Client: My target is aspartate 1-decarboxylase, the enzyme that makes beta-alanine from aspartate. The site is a patch of strands and neighboring loops, and my design is a helical minibinder of 65 residues.

Target sequence: MHLNMLKSKIHRATVVQADLNYVGSITIDRNLMDKANILEYEKVEIANINNGARFETYVIAGEAGSGIICLNGAAARCAQAGDKVIIMCYCSLTPEEASEHRPKVVFVNDDNSISNVTEYEKHGTIG

Starting binder: GESPEEVQARVRREYLAVYDSLSRAQQVKMLRALRKEAVAALQAKGEEAERLFRRFLRKVAELMQ

The two are predicted to dock like this:
Amino acid sequence: MHLNMLKSKIHRATVVQADLNYVGSITIDRNLMDKANILEYEKVEIANINNGARFETYVIAGEAGSGIICLNGAAARCAQAGDKVIIMCYCSLTPEEASEHRPKVVFVNDDNSISNVTEYEKHGTIG
Amino acid sequence: GESPEEVQARVRREYLAVYDSLSRAQQVKMLRALRKEAVAALQAKGEEAERLFRRFLRKVAELMQ
């Protein structure tokens, strides 16, 4: 039996571009991907805090340290530059693996620089 | 008459036009140097959004000289 478990999330990142002319994806600063243990082309679920949209796409690595969060293609219809998003990545674990699992949560500043990284989400944490 | 929300929407559209006018290398350079200014302008409303966006544009022009 395999369980679908939260692997990591990037909490309240700011969208800096939405581009309808590109193939559907989300481009994420490589530093954020590395801290969140997200590989290029992994599937992520995105919740837009500003408009409530929830959608899935895959990840393209962006320039490390740039603070880029860009929604491309059809995903760009679900957000505007300036919106805050939660980016969630999931993994498939056996119950035994799940018992040892601690998801990573990456908190970011308004400029998408890293504020804090934790191995679990505390109730009431704002970011 | 624009409402504060209408000004915000216009600033966001104008920001994207500026962003899209830059090459990929220039976009990275702008974000590394000015992403705080960009986010502040994108999230403000009304006269403050316009003021922050004009300051952002001046800094972009200076950066790209």

Consultant: Binder helix 1 lies along target V16, Q17 and A81 to D83, while helix 2 reaches the target loops around E63 to I68 and D111. All structures and binding outcomes here are predicted, not measured.

Client: On helix 2, binder R35 forms a salt bridge with target D111, hydrogen-bonds to the G65 and D111 backbones, and touches S66. What's the likely effect of R35G?

Consultant: Likely a loss in binding. The variant has no reliable placement on the target, probably because glycine has no side chain to span those loops. The starting design remains the running best.

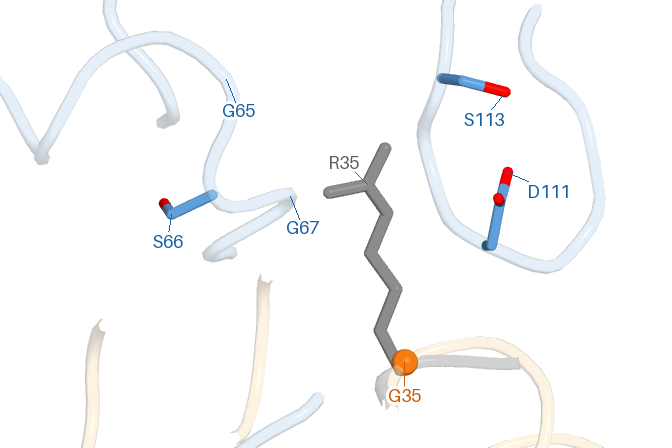
R35G overlaid on the earlier pose near target G65, S66 and D111, with the old side chain gray, the new residue orange and the target blue. These views use one predicted model apiece and draw its polar contacts as dashes; some don't hold up in repeat predictions, and the text doesn't count them.

Client: Binder D20 hydrogen-bonds to target Q17 and sits near D19. Binder R32 pairs with target E63, bonds to the A64 backbone and touches S66. Does D20S+R32K make the association less stable?

Consultant: No, it is predicted to become more stable, making this the running best. K32 keeps the E63 salt bridge and lies against target G65 and S66, while S20 only grazes Q17 and D19. Removing a negative charge beside D19 may help, but neither mutation is tested alone.

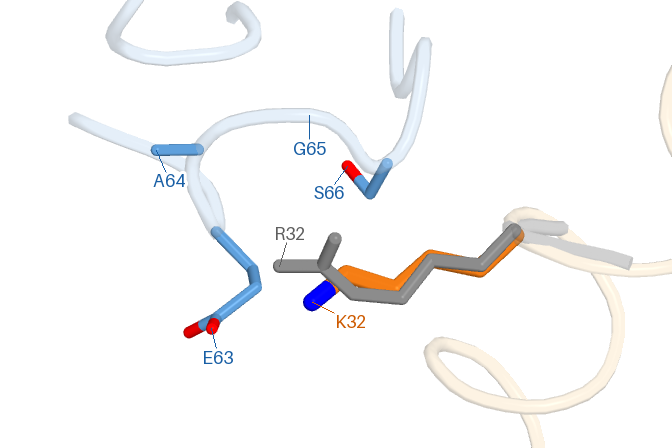
R32K beside target E63, A64, G65 and S66.

Client: Binder Q43 hydrogen-bonds to the target G82 backbone, while R55, on helix 3, has no lasting target contact. Would Q43L+R55E hurt the binder's grip?

Consultant: No, predicted binding holds about steady. L43 rests against target G82 and D110, perhaps offsetting the lost hydrogen bond, and E55 stays out of the interface. Neither mutation is carried forward.

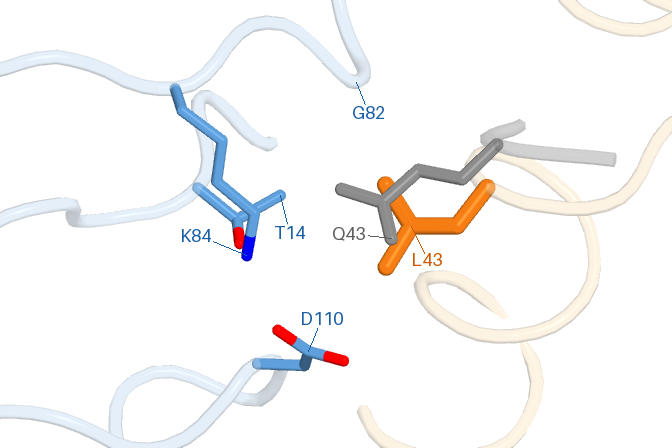
Q43L near target T14, G82, K84 and D110.

Client: In the running best, L16 on helix 1 only brushes target Q17 and A18. Claim: the L16Y variant is a better binder. Agree or disagree?

Consultant: Agree, it is predicted to bind far better. Y16 lies against target Q17, and binder S20 now hydrogen-bonds to that same glutamine. The larger ring plausibly fills a gap that leucine leaves open. The running best becomes L16Y+D20S+R32K.

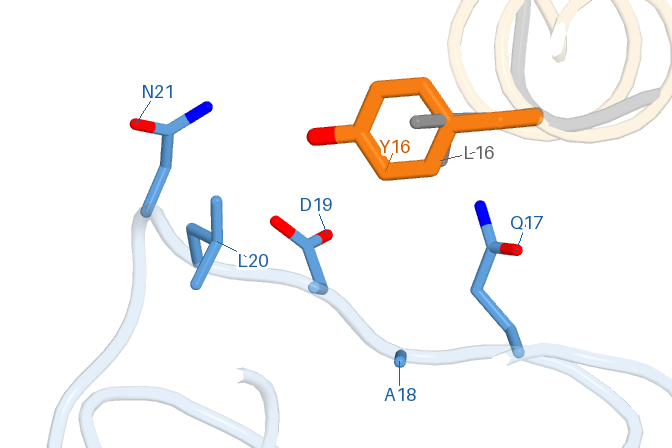
L16Y beside target Q17, A18 and D19.

Client: Binder R35 now also bonds to the target S66 backbone and touches G67. On this background, is the R35G variant a weaker or stronger partner?

Consultant: Much weaker, the prediction suggests. G35 scarcely reaches S66, and binder S20, L31 and V39 lose contacts too. The arginine may steady the interface well beyond its own neighbors.

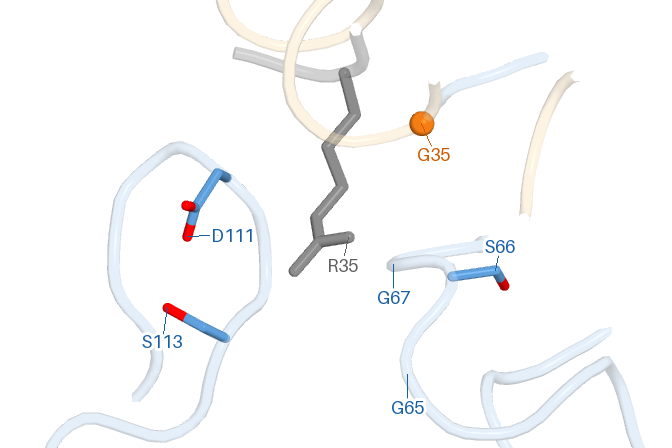
R35G near target G65, S66, G67 and D111.

Client: Binder L42, on helix 2, rests against target A81 and G82. What's the likely effect of L42M?

Consultant: Likely a large loss in binding. M42 touches the same residues, while binder R12 shifts its hydrogen bond from the target A81 backbone to G82 and leaves Q80. These modest changes don't readily explain so large a drop.

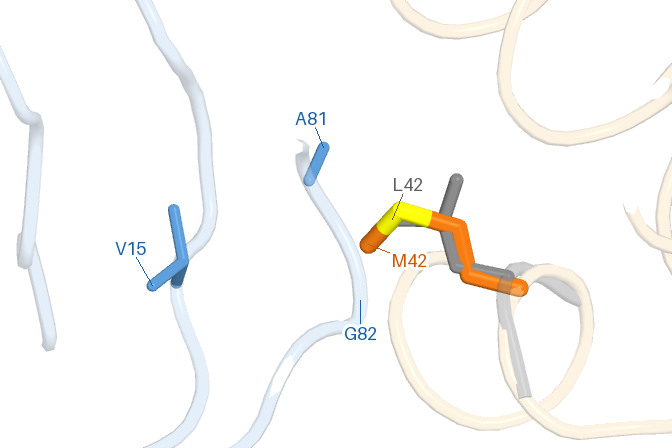
L42M beside target V15, A81 and G82.

Client: Does R35Y, replacing the binder arginine that links target D111 with the G65 loop, make the association less stable?

Consultant: Yes, far less stable in the prediction, with no dependable bound arrangement. Tyrosine is large, but presumably cannot replace arginine's positive charge and fan of hydrogen-bond donors.

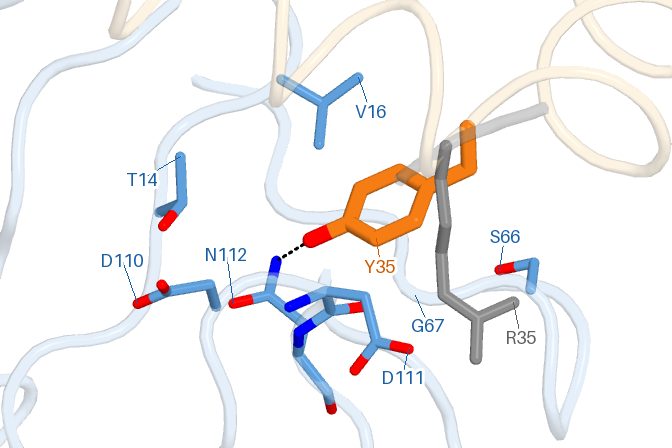
R35Y among target S66, G67, D110 and D111.

Client: On helix 1, binder R12 forms a salt bridge with target D83, bonds to the A81 backbone and touches Q80. Binder R35 holds target D111 and the G65 loop. Would R12S+R35K hurt the grip?

Consultant: Yes, it is expected to weaken binding greatly, and the binder's position becomes uncertain. Serine is probably too short for D83, and lysine keeps the charge with less hydrogen-bonding capacity. Either change could be responsible.

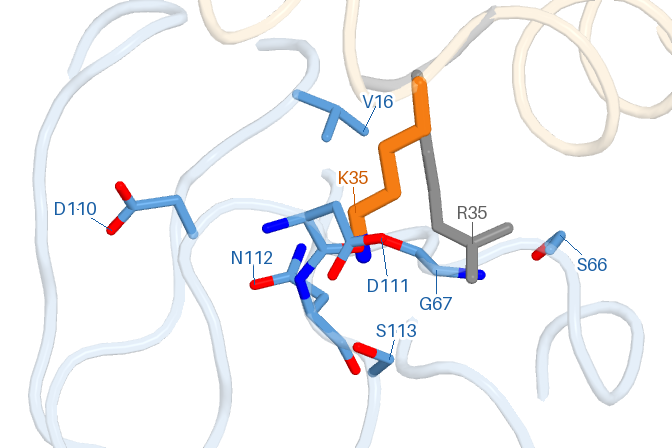
R35K overlaid on the earlier pose near target S66, G67 and D111.

Client: Binder R12 engages target Q80, A81 and D83, and binder Y16 leans on Q17. Suppose I claim R12K+Y16D beats the running best. Do you agree?

Consultant: I disagree; it is predicted to bind worse. K12 retains only the Q80 contact, and D16 just skims Q17 and A81. Positive charge alone seems insufficient to keep the D83 pairing, though losing the ring may also contribute to the drop.

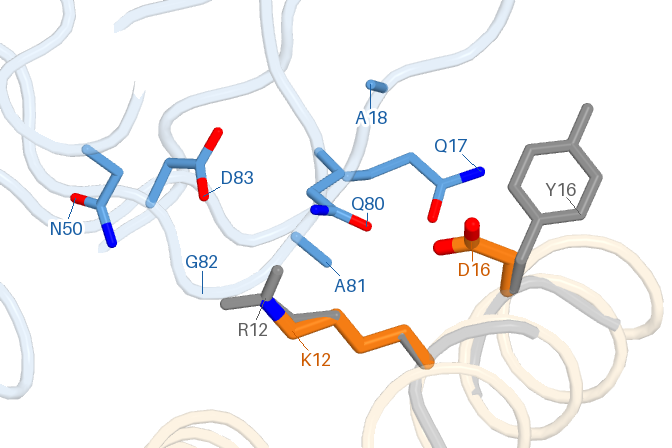
R12K+Y16D near target Q17, Q80, A81 and D83.

Client: Binder L31, on helix 2, nestles against target V16, S66 and I68, while binder R12 pairs with D83. Is R12V+L31P a weaker or stronger partner?

Consultant: Far weaker by prediction, with no trustworthy placement. Valine cannot form the salt bridge, and proline may distort helix 2, but their effects can't be separated.

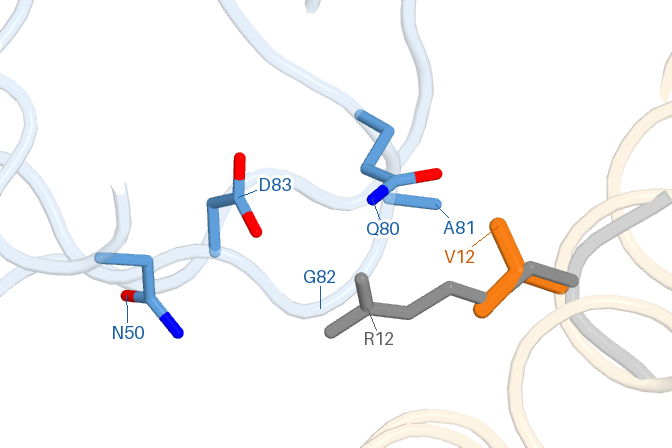
R12V overlaid on the earlier pose near target Q80, A81 and D83.

Client: Binder Y19 touches target Q17, and binder L31 covers the patch around V16 and I68. What's the likely effect of Y19T+L31T?

Consultant: Likely a large loss in predicted binding. T19 gains a hydrogen bond to Q17, but binder Y16 and S20 lose their hold on it, and T31 reaches only I68. The smaller side chains probably leave both patches poorly covered.

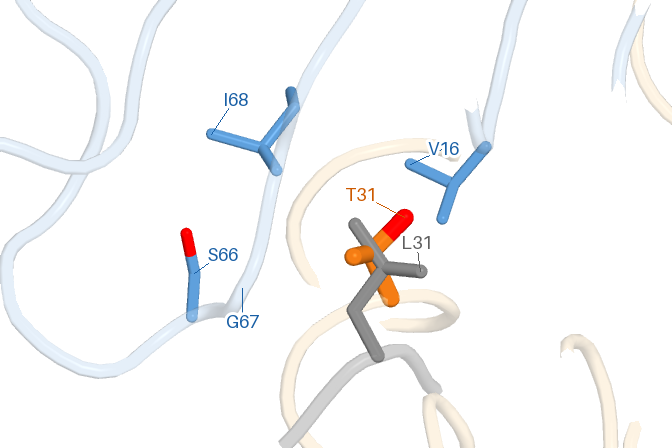
L31T beside target V16, S66, G67 and I68.

Client: Binder R12 bonds to target A81 and D83, and binder S20 to Q17. Does R12G+S20Y make the association less stable?

Consultant: Yes, the computed association is much less stable, and no clear binding mode emerges. Glycine removes the salt bridge and may loosen helix 1, while tyrosine could crowd Q17.

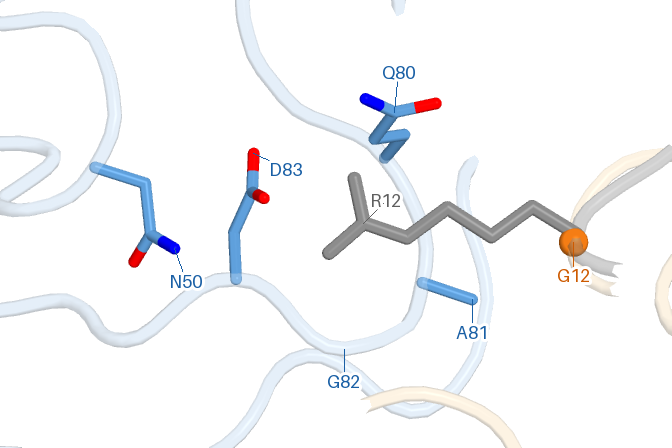
R12G overlaid on the earlier pose near target Q80, A81 and D83.

Client: Binder L31 meets target V16, S66 and I68, and further along helix 2, V39 meets target T14 and D110. Would L31Q+V39S hurt the grip?

Consultant: Yes, modelled binding weakens sharply, and the structure is too uncertain to assign contacts. Both mutations turn nonpolar side chains polar, which may make burying this helix face less favorable.

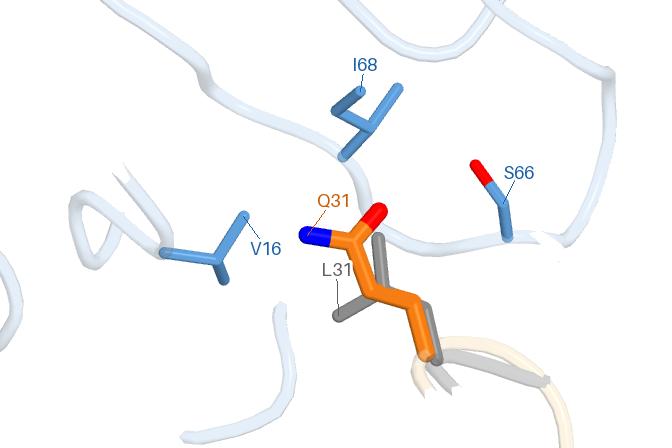
L31Q overlaid on the earlier pose near target V16, S66 and I68.

Client: L31V changes only that binder leucine facing target V16, S66 and I68. Claim: this variant binds better than the running best. Agree or disagree?

Consultant: Disagree; it is predicted to bind far worse and finds no convincing fit. Being nonpolar is apparently not enough here. Valine has less reach than leucine and is less comfortable in a helix.

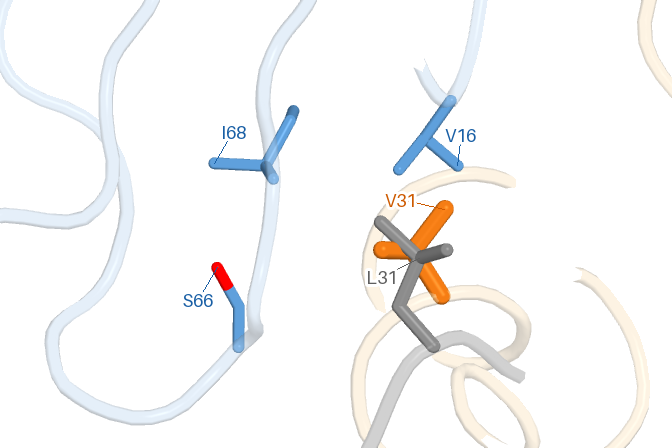
L31V beside target V16, S66 and I68.

Client: Binder V39 contacts target T14 and D110, and binder L42 contacts A81 and G82. Is V39F+L42T a weaker or stronger partner?

Consultant: Much weaker, it appears from the prediction. F39 adds target V16, D111 and N112, but T42 loses G82, and binder Y15, S20 and L31 each give up contact. The ring may displace its neighbors, or threonine may cover too little.

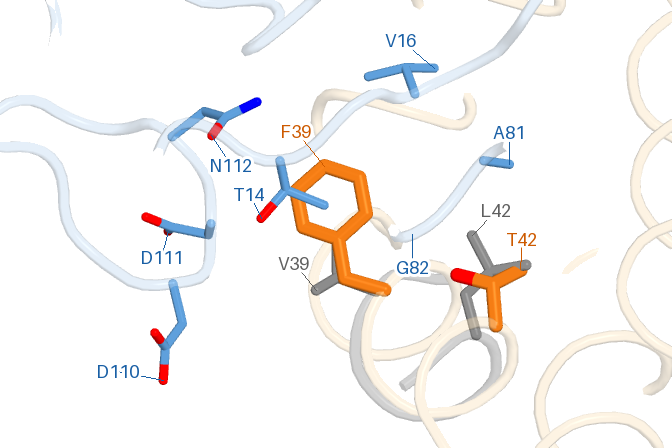
V39F+L42T among target T14, V16, A81, G82 and D110.

Client: Binder L31 sits on target V16, S66 and I68, and binder Q43 bonds to the G82 backbone. What's the likely effect of L31F+Q43K?

Consultant: A large loss in binding is expected. F31 adds target G67, and K43 trades G82 for a salt bridge with D110. Meanwhile binder R35 loses S66 and G67, so the ring may be intruding on it, although the Q43 change could also matter.

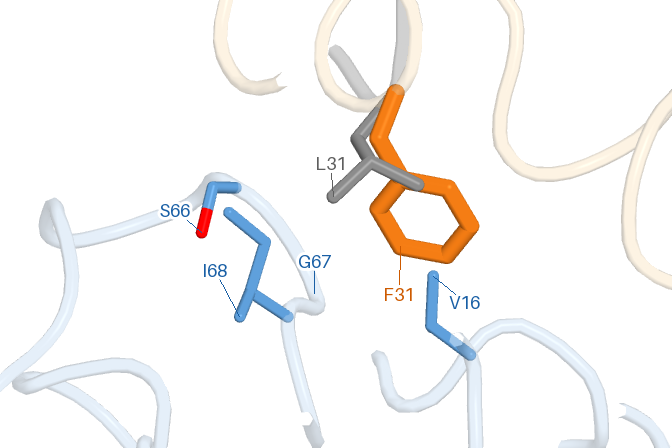
L31F beside target V16, S66, G67 and I68.

Client: Binder Y15 hydrogen-bonds to the target V16 backbone and lies against V16 and A81, while binder Y19 rests on Q17. Does Y15R+Y19L make the association less stable?

Consultant: Yes, predicted stability falls steeply. R15 keeps the hydrogen bond without the packing, and L19 still touches Q17. Binder R12 loses its D83 salt bridge, and binder Y16 and S20 let go of Q17. The rings may help seat helix 1 as a whole.

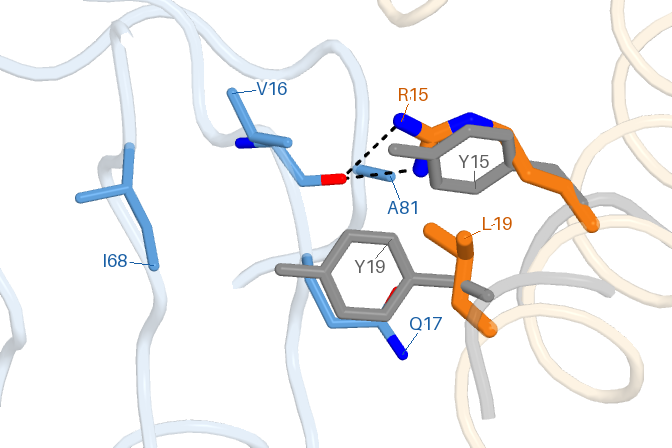
Y15R+Y19L near target V16, Q17, I68 and A81.

Client: Binder S20 bonds to target Q17, and binder R35 to G65, S66 and D111. Would S20Y+R35H hurt the grip?

Consultant: Yes, it is predicted to weaken binding severely, leaving the bound position unresolved. Histidine is shorter than arginine and mostly neutral, so it probably cannot link those loops. Tyrosine's share of the loss is unknown.

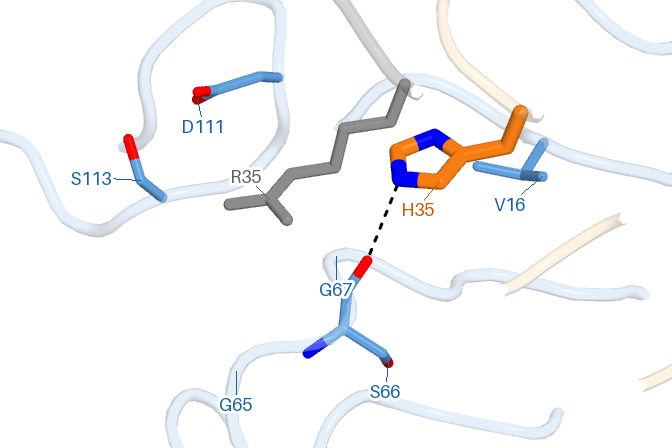
R35H near target G65, S66, G67 and D111.

Client: Which design comes out best overall?

Consultant: L16Y+D20S+R32K, which has a confidently modelled interface and is predicted to bind far better than the start.

Its sequence: GESPEEVQARVRREYYAVYSSLSRAQQVKMLKALRKEAVAALQAKGEEAERLFRRFLRKVAELMQ

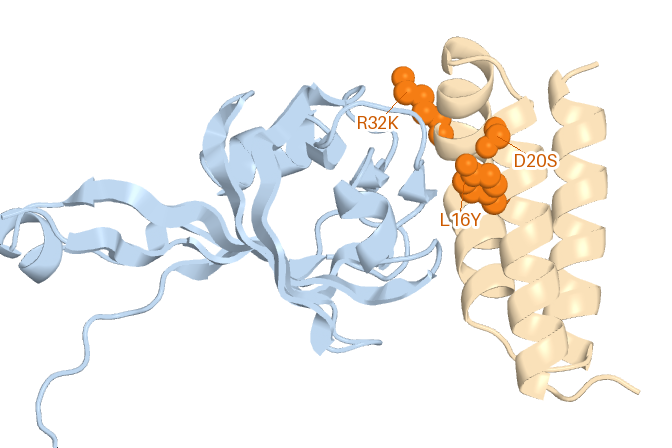
The whole final complex, with the target pale blue, the binder pale orange and the L16Y+D20S+R32K side chains as orange spheres.

Client: So what does this target want from a binder?

Consultant: The predictions favor arginines that meet both an acidic side chain and nearby backbone: binder R35 at target D111, G65 and S66, and binder R12 at target D83 and A81. The case for R35 is firmer, since R12 only changes alongside other residues.

On helix 2, they favor leucine at 31 against target V16 and I68, and at 42 against A81 and G82. Binder V39 and the pairing of K32 with target E63 complete that face, while position 43 appears to tolerate leucine.

On helix 1, they favor tyrosine at 16 against target Q17, the clearest gain from a single mutation. Binder Y15, Y19 and a small, neutral S20 near target D19 also look suitable, though that evidence comes from paired mutations.

They argue against replacing either arginine, stripping the rings from helix 1, or making position 31 shorter, bulkier or polar. Even conservative swaps such as L31V and L42M carry large predicted costs, and extra contacts are a poor guide when neighboring residues lose theirs.